A methionine sits in a loop just after a glycine and an aspartate, a greasy side chain among small and charged neighbors. That loop and nearby helices form the site explored here, on a response regulator with CheY-like receiver, AAA-type ATPase, and DNA-binding domains from Desulfomonile tiedjei.

The target sequence, which may cover just one domain: MSVILHVEDEHSVRLLYKEVFEELGYKVIQAVDAEEALKFLRGNRPDIIVLDLKMPGMGGKRFLDKFHKMNTKIPVVISTAYPYFQGDPTALKADAYVVKSGDMTELLDSIRNLLGKPD

The starting binder, an antibody Fv with heavy and light chains: VH: EVQLVESGGGLVQPGGSLRLSCVASGLTVSDYDMSWVRQAPGKGLEWVSAIRGSDGRTYYSDSVKGRFTISRDSSMNTLYLQMDSLRVEDTAVYFCARLAPISHLGGGVYMYTPDYWGQGTLVTVSS VL: QSVVTQPPSVSAAPGQKVTISCSGGSFNIGVRAISWYQQLPGTAPKLLIYDDNKRPSGIPDRFSGSKSGTSATLDITGLQTGDEADYYCGTYRPARNETVFGGGTKLTVL

This is the structural model for those sequences.
């Protein structure tokens, strides 16, 4: 059973995403902000991180900077409402970048691919 | 005025094939997610298939996967359902529908709902 | 079996109110947008309510939707004989771009 650390500040989005991930057989641990996520990572090791960049302040970008310094092998998928901008160094610190518009199939594909699971 | 008009239904033997068409007017098929929904006689609505407007990615219920193919032709403004290896259980009225995006949650997440429906076309699979 | 459940039938007299329920049990409809469809005899379904409680243009306000916890309801007030129809709740499964329908409720106006 693969464990997702889901970092998301919007309560309604956390509830929906947890429901969808659990339907697919994932275990889900959620953090409402970067500090809570980093605290979890100091004592625990999820299989993958799903991260929203838009959290109060610079939460997602600051998380990625601190996570990068931890030098772990845990893959990170950015899941955000903001389209990718060419030259944005934040996107280079993640293993995938998914814009939230539309259905969840791109996000779920990215998770399966990064975990090495079949379609 | 938005209209969706299905055609291509009929009587077919088990193992046979049919192609359903859904001609749209008042909307451009490739601008929207589109869906097929069926209703067996005296039964409820059952989702069959969807196609994503932006890139044409296809989705199927488990009951039809591997046998049915959804597709579209932007030049004809038409949605198709190719039905192969038909079974008696596939007997139903088949509706096409547009999937409208609903901004239900923050953060750019959408839900989809069929808002425009065609009148349906009957497929009967019987020996 | 549908992952969302409706009563198979309801009835009331003209002028009265009925309530049709839609519940998901372990399928959490509380975090999803709920729609309602009216299907008059021999016709295609028609969108009646979307996004839990919103009416498309042309739907009278005697049709209303609400959602509380893991249950959604359609209320119809001032019942008319023309309201005799099958009513479906529907929602959405983002993982497969799937529309999810309840089993339907037959409304009889006595």

Residues are numbered sequentially along each chain, not by an antibody scheme. All structures were computed rather than measured, as was each verdict on whether a mutation strengthened, weakened or preserved binding. The starting antibody served as the first lead.

## Design 1: heavy G107L

Heavy G107, in CDR-H3, only grazed target A81 and K100. Replacing it with leucine was predicted to leave binding about the same. The leucine brushed target A81 and little else, so its extra bulk probably found no pocket to fill. The starting antibody remained the current lead.

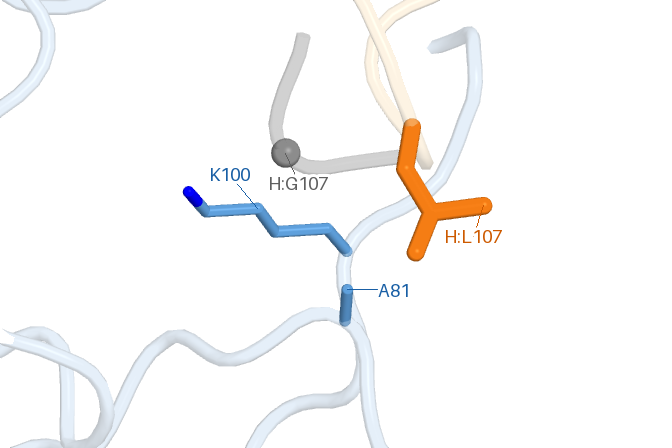
Heavy G107L beside target A81 and K100, with the old side chain in gray, the new one in orange and target residues in blue. In every panel, a dashed line is a polar contact in that particular model; the text follows the consensus of the predictions, so the two can differ.

## Design 2: heavy D55Q

In CDR-H2, heavy D55 lay close to target E106, one negative charge near another. The swap to neutral glutamine was computed to be unfavorable, and the antibody could not be placed reliably on the target. Removing a repulsion might have been expected to help, so the contacts do not explain this result.

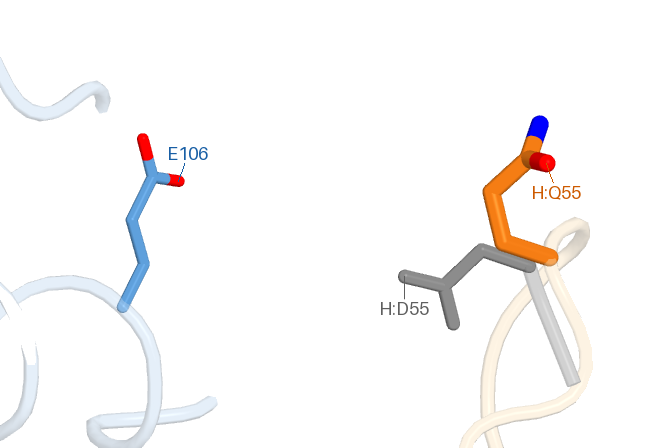
Heavy D55Q next to target E106.

## Design 3: light P94L

Light P94, in CDR-L3, rested against target V20 and M104, spanning a helix and the loop. Leucine here was predicted to impair binding severely, and no dependable bound arrangement emerged. Both side chains are nonpolar, which suggests that proline's compact ring or its restraint on the backbone mattered more than greasiness alone.

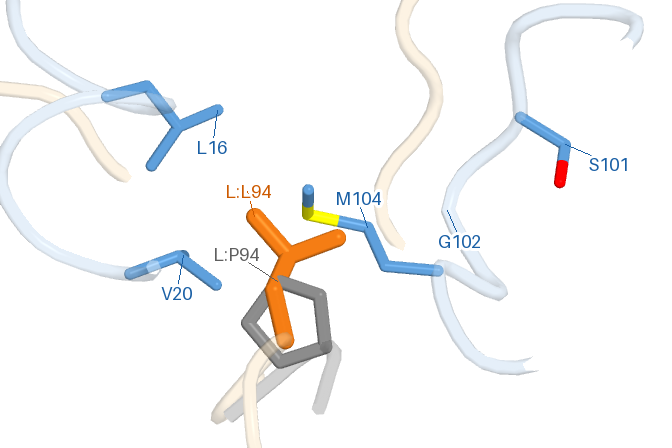
Light P94L among target L16, V20, S101, G102 and M104.

## Design 4: light P94Y

The same proline, with its contacts to target V20 and M104, next became tyrosine. This was computed to be strongly unfavorable, again with an uncertain placement. An aromatic ring did no more to replace proline than a branched chain had, consistent with a need for small size or a stiff loop.

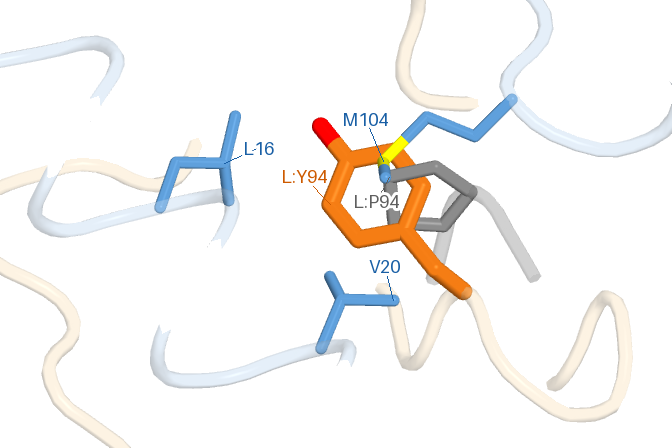
Light P94Y with target L16, V20 and M104.

## Design 5: heavy Y112S

Heavy Y112 of CDR-H3 lay against target G102. Shrinking it to serine was predicted to impair binding, and the resulting complex was too uncertain to read. Glycine leaves its backbone open for a flat ring to cover, and serine was probably too small to do that job.

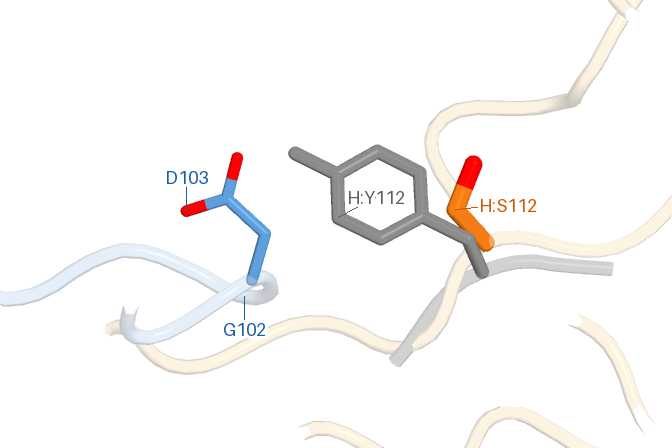
Heavy Y112S near target G102 and D103.

## Design 6: heavy V109L and Y110M

Neighbors in CDR-H3 changed together. Heavy V109, which touched target Y17 and K100, became leucine, while heavy Y110, which leaned on target S101, became methionine. The pair was computed to be unfavorable and yielded no trustworthy geometry. Losing valine's branch next to the backbone may have altered the loop, but neither mutation can be blamed alone.

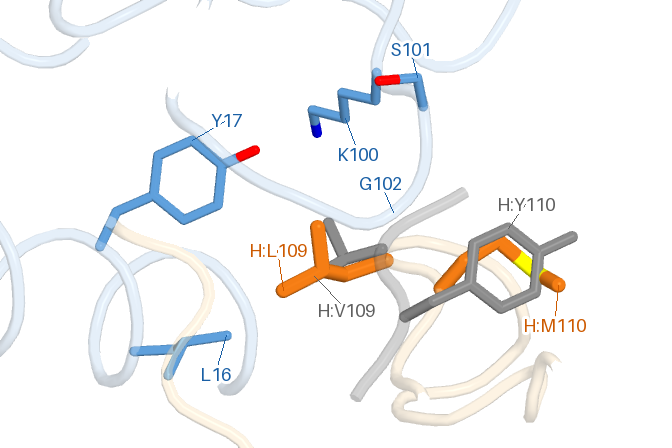
Heavy V109L and Y110M with target L16, Y17, K100, S101 and G102.

## Design 7: heavy R52Y

Heavy R52, in CDR-H2, formed salt bridges with target D103 and E106 and a hydrogen bond to target T105. Putting tyrosine there was predicted to impair binding greatly. Where the antibody then sat was unclear, but a neutral ring cannot form salt bridges, and this acidic patch likely missed its positive partner. The current lead was still the starting antibody.

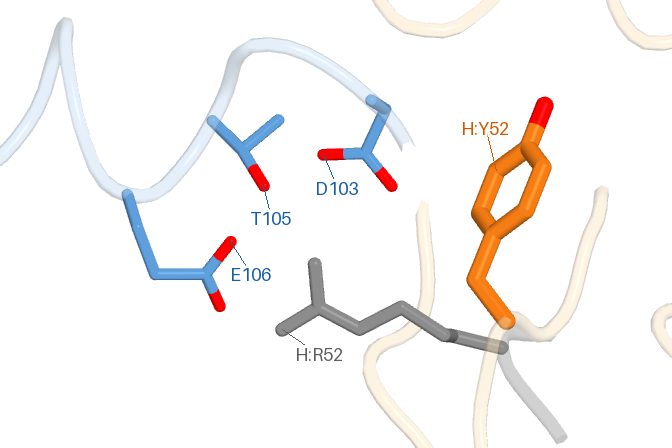
Heavy R52Y, laid onto the earlier design's pose, with target D103, T105 and E106.

## Design 8: heavy V109I and light R96T

Heavy V109, against target Y17 and K100, became isoleucine, and light R96, a CDR-L3 residue with no consistent target contact, became threonine. Together they were predicted to improve binding, and this design became the current lead.

Heavy I109 kept the contact with target K100 but not Y17, while light T96 just reached target T105. Elsewhere, light V31 gained contact with target E19, and heavy D33 no longer sat near the like-charged target D103. Heavy R52 lost its hydrogen bond to target T105, and heavy R57 stopped pressing on that threonine. Isoleucine retains valine's branching pattern, which may suit the loop, though the gain could also have come from the light mutation or the wider resettling.

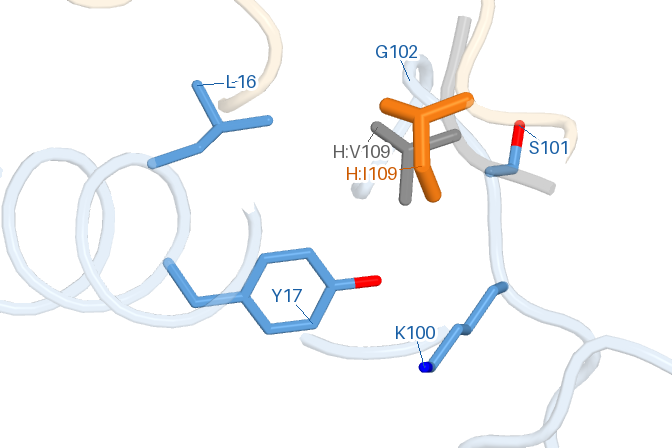
Heavy V109I with target L16, Y17, K100, S101 and G102.

## Design 9: light R93Y

In the current lead, light R93 of CDR-L3 lay along target E23 and formed a salt bridge with it. A tyrosine in its place was computed to be highly unfavorable, leaving the complex poorly defined. The likely cost was the charge pair, perhaps compounded by fitting a rigid ring where a flexible chain had been.

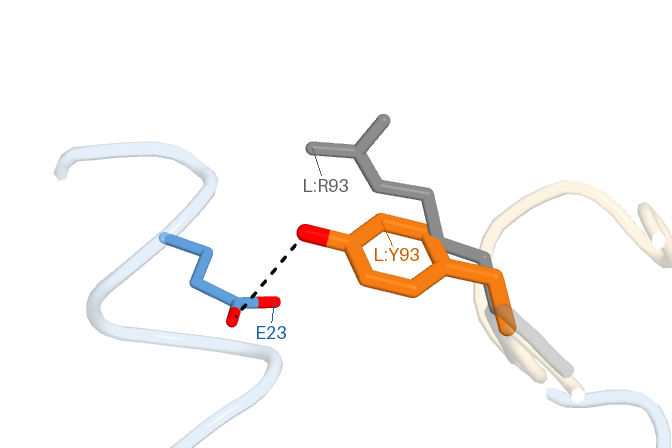
Light R93Y beside target E23.

## Design 10: heavy L105R and light V31A

Heavy L105 in CDR-H3, which touched target S12 and L16, became arginine. Light V31 in CDR-L1, which covered target L15, L16 and E19, became alanine. The combination was predicted to impair binding.

The arginine only skimmed target S12 and L15, and the alanine held on to target L15 and L16 but fell short of E19. Both mutations thinned the packing along this helix, so either could have contributed.

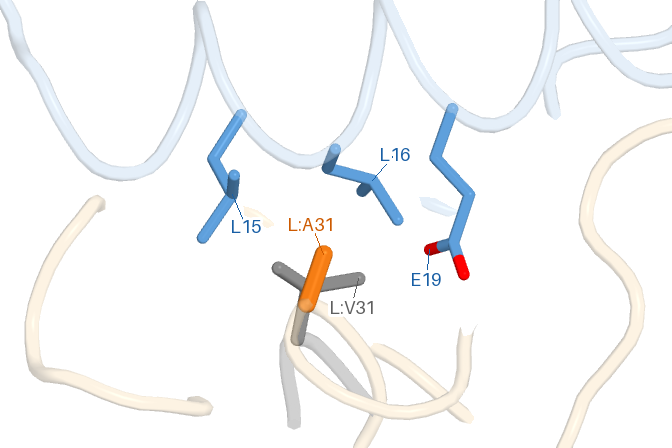
Light V31A with target L15, L16 and E19.

## Design 11: heavy L105M and light R93G

This design put methionine in place of heavy L105, on target S12 and L16, and glycine in place of light R93, the salt-bridge partner of target E23. It was computed to be unfavorable.

The methionine reached only target S12, the glycine made no lasting contact, and light V31 slipped off target L16. A lost charge pair and a less covered leucine are both plausible causes, and this design cannot separate them.

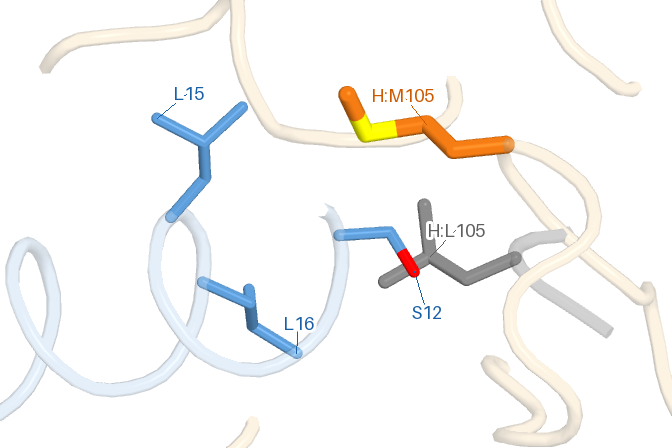
Heavy L105M with target S12, L15 and L16.

## Design 12: light R93Q

Light R93, paired with target E23, was changed on its own to glutamine, which is polar but uncharged. The mutation was predicted to impair binding, and the current lead stood.

Glutamine made a hydrogen bond to target E23, and light N97 gained one to target D103, but light R32 lost its salt bridge with target E19. Hydrogen bonds apparently did not make up for charge pairing. Tyrosine, glycine and glutamine all removed the positive charge here, and every design carrying one fell behind.

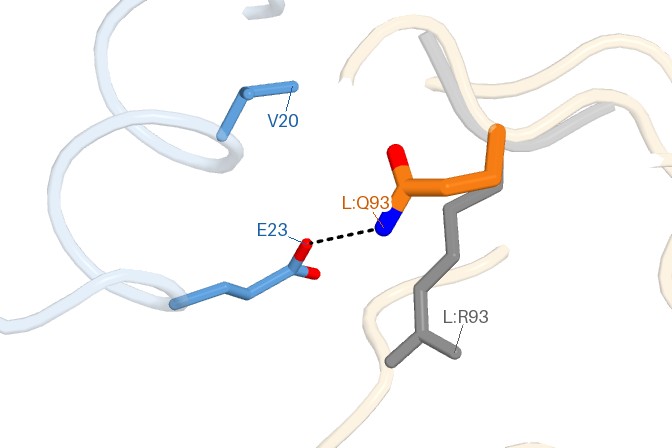
Light R93Q near target V20 and E23.

## Design 13: light Y92Q and P94L

In CDR-L3, light Y92, which rested on target G102, became glutamine. Light P94, which sat against target V20 and M104 and shared a backbone hydrogen bond with the latter, became leucine. The result was computed to be very unfavorable.

The glutamine hydrogen-bonded to the backbone of target G102. The leucine kept proline's contacts and added target L16 and G102, while heavy M111 lost its hold on target L16. The larger side chain may therefore have crowded out part of the heavy chain. Light P94L had already fared badly alone, so the glutamine's effect remained unknown.

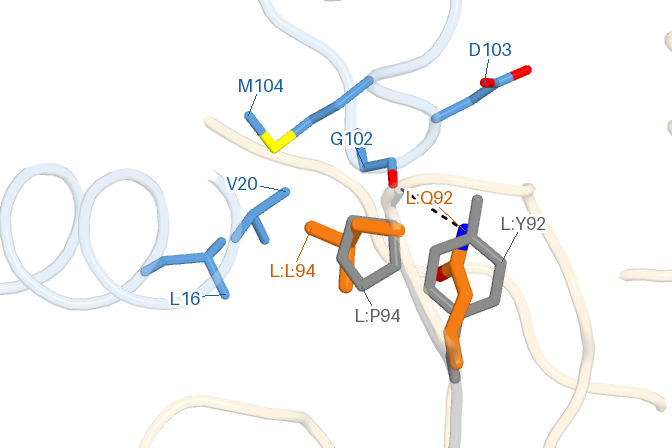
Light P94L and Y92Q with target L16, V20, G102, D103 and M104.

## Design 14: light N28K

Light N28, in CDR-L1, touched target E19 and hydrogen-bonded to it through the light chain's backbone. Lysine at this position was predicted to improve binding, and it joined heavy V109I and light R96T in the current lead.

The contacts were unchanged, so they do not explain the gain. No new salt bridge appeared, but a positive charge near target E19, E22 and E23 may have added longer-range attraction while leaving the backbone bond intact.

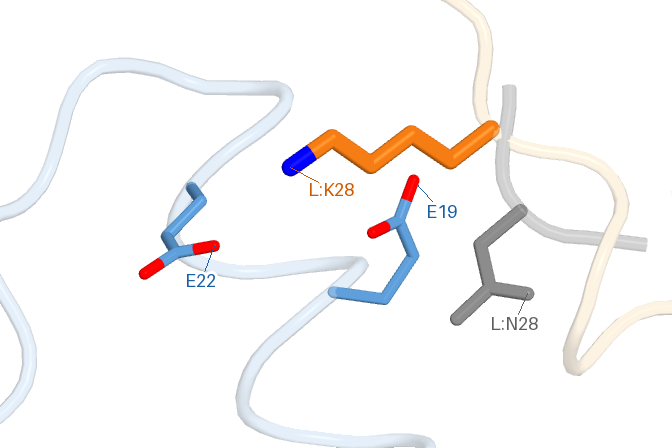
Light N28K beside target E19 and E22.

## Design 15: light S26Y and P94Y

Tyrosines replaced both light S26, which made glancing contact with target E19 from CDR-L1, and light P94, nestled against target V20 and M104. This was predicted to impair binding sharply, and neither mutation was kept.

Light Y26 found no stable partner. Light Y94 touched target L16, V20 and M104 but lost the backbone hydrogen bond to that methionine. Heavy Y59 also came off target D103, heavy M111 off target L16, and light Y92 off target G102. Given the earlier result for light P94Y alone, the bulky ring probably disrupted its surroundings.

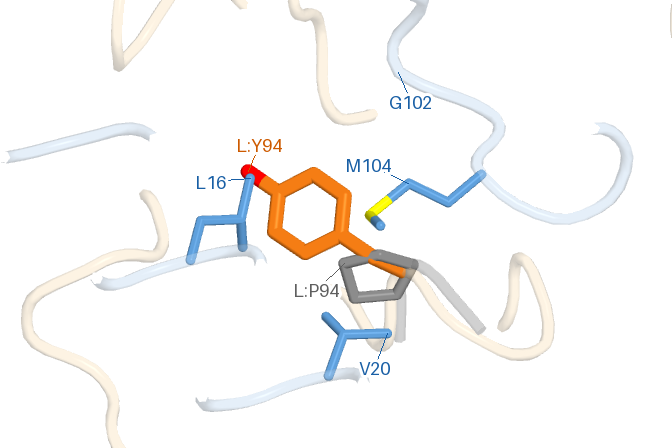
Light P94Y among target L16, V20, G102 and M104.

## Design 16: heavy Y110N and light Y92H

Heavy Y110, by now only brushing target G102 and D103, became asparagine, and light Y92, lying on target G102, became histidine. The pair was computed to be favorable, and both entered the current lead.

Heavy N110 formed a backbone-to-backbone hydrogen bond with target G102, and light H92 kept a ring against that glycine. Light R93 lost its close packing with target E23 but retained the salt bridge. Smaller side chains may have let the backbones approach, although neither mutation was tested alone.

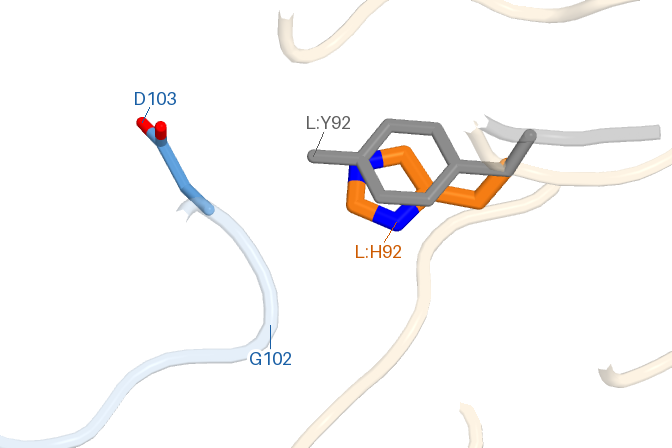
Light Y92H near target G102 and D103.

## The final design

Design 16 was the best overall, carrying heavy V109I and Y110N with light N28K, Y92H and R96T. These mutations were predicted to improve binding greatly over the start, and the interface was modelled with confidence.

Its sequence: VH: EVQLVESGGGLVQPGGSLRLSCVASGLTVSDYDMSWVRQAPGKGLEWVSAIRGSDGRTYYSDSVKGRFTISRDSSMNTLYLQMDSLRVEDTAVYFCARLAPISHLGGGINMYTPDYWGQGTLVTVSS VL: QSVVTQPPSVSAAPGQKVTISCSGGSFKIGVRAISWYQQLPGTAPKLLIYDDNKRPSGIPDRFSGSKSGTSATLDITGLQTGDEADYYCGTHRPATNETVFGGGTKLTVL

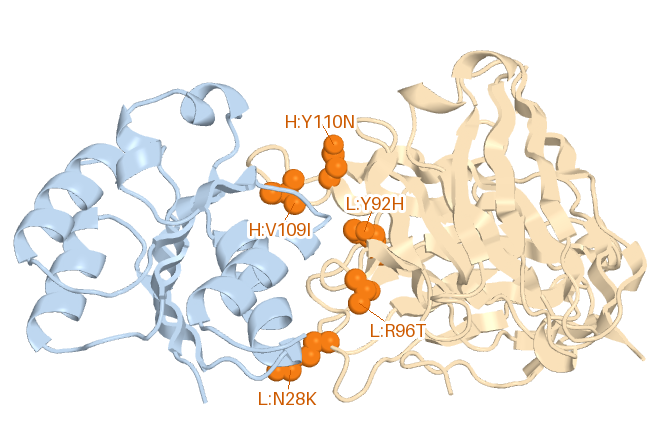
The whole final complex, with the target in pale blue, the binder in pale orange and side chains that differ from the start as orange spheres.

## What this target wants

The predictions favor positive side chains facing the acidic parts of the site. Heavy R52 paired with target D103 and E106, and light R93 with target E23, and no tested replacement of either was tolerated. Heavy R57 at target D109 and light R32 at target E19 and E23 followed the same pattern, though neither was mutated. Lysine was preferred to asparagine at light 28.

Between the charges, the predictions favor well-fitted nonpolar residues: above all light P94 against target V20 and M104, with heavy L105, heavy M111 and light V31 around target L16. Along the target loop, the best design combined isoleucine at heavy 109, a backbone hydrogen bond from heavy N110 and a histidine ring at light 92, each introduced alongside another mutation.

The computed results argue against enlarging light P94, neutralizing heavy R52 or light R93, shrinking heavy Y112 to serine and, less certainly, uncovering target L16. They also favor keeping heavy D55 over glutamine, despite its like-charged neighbor on the target.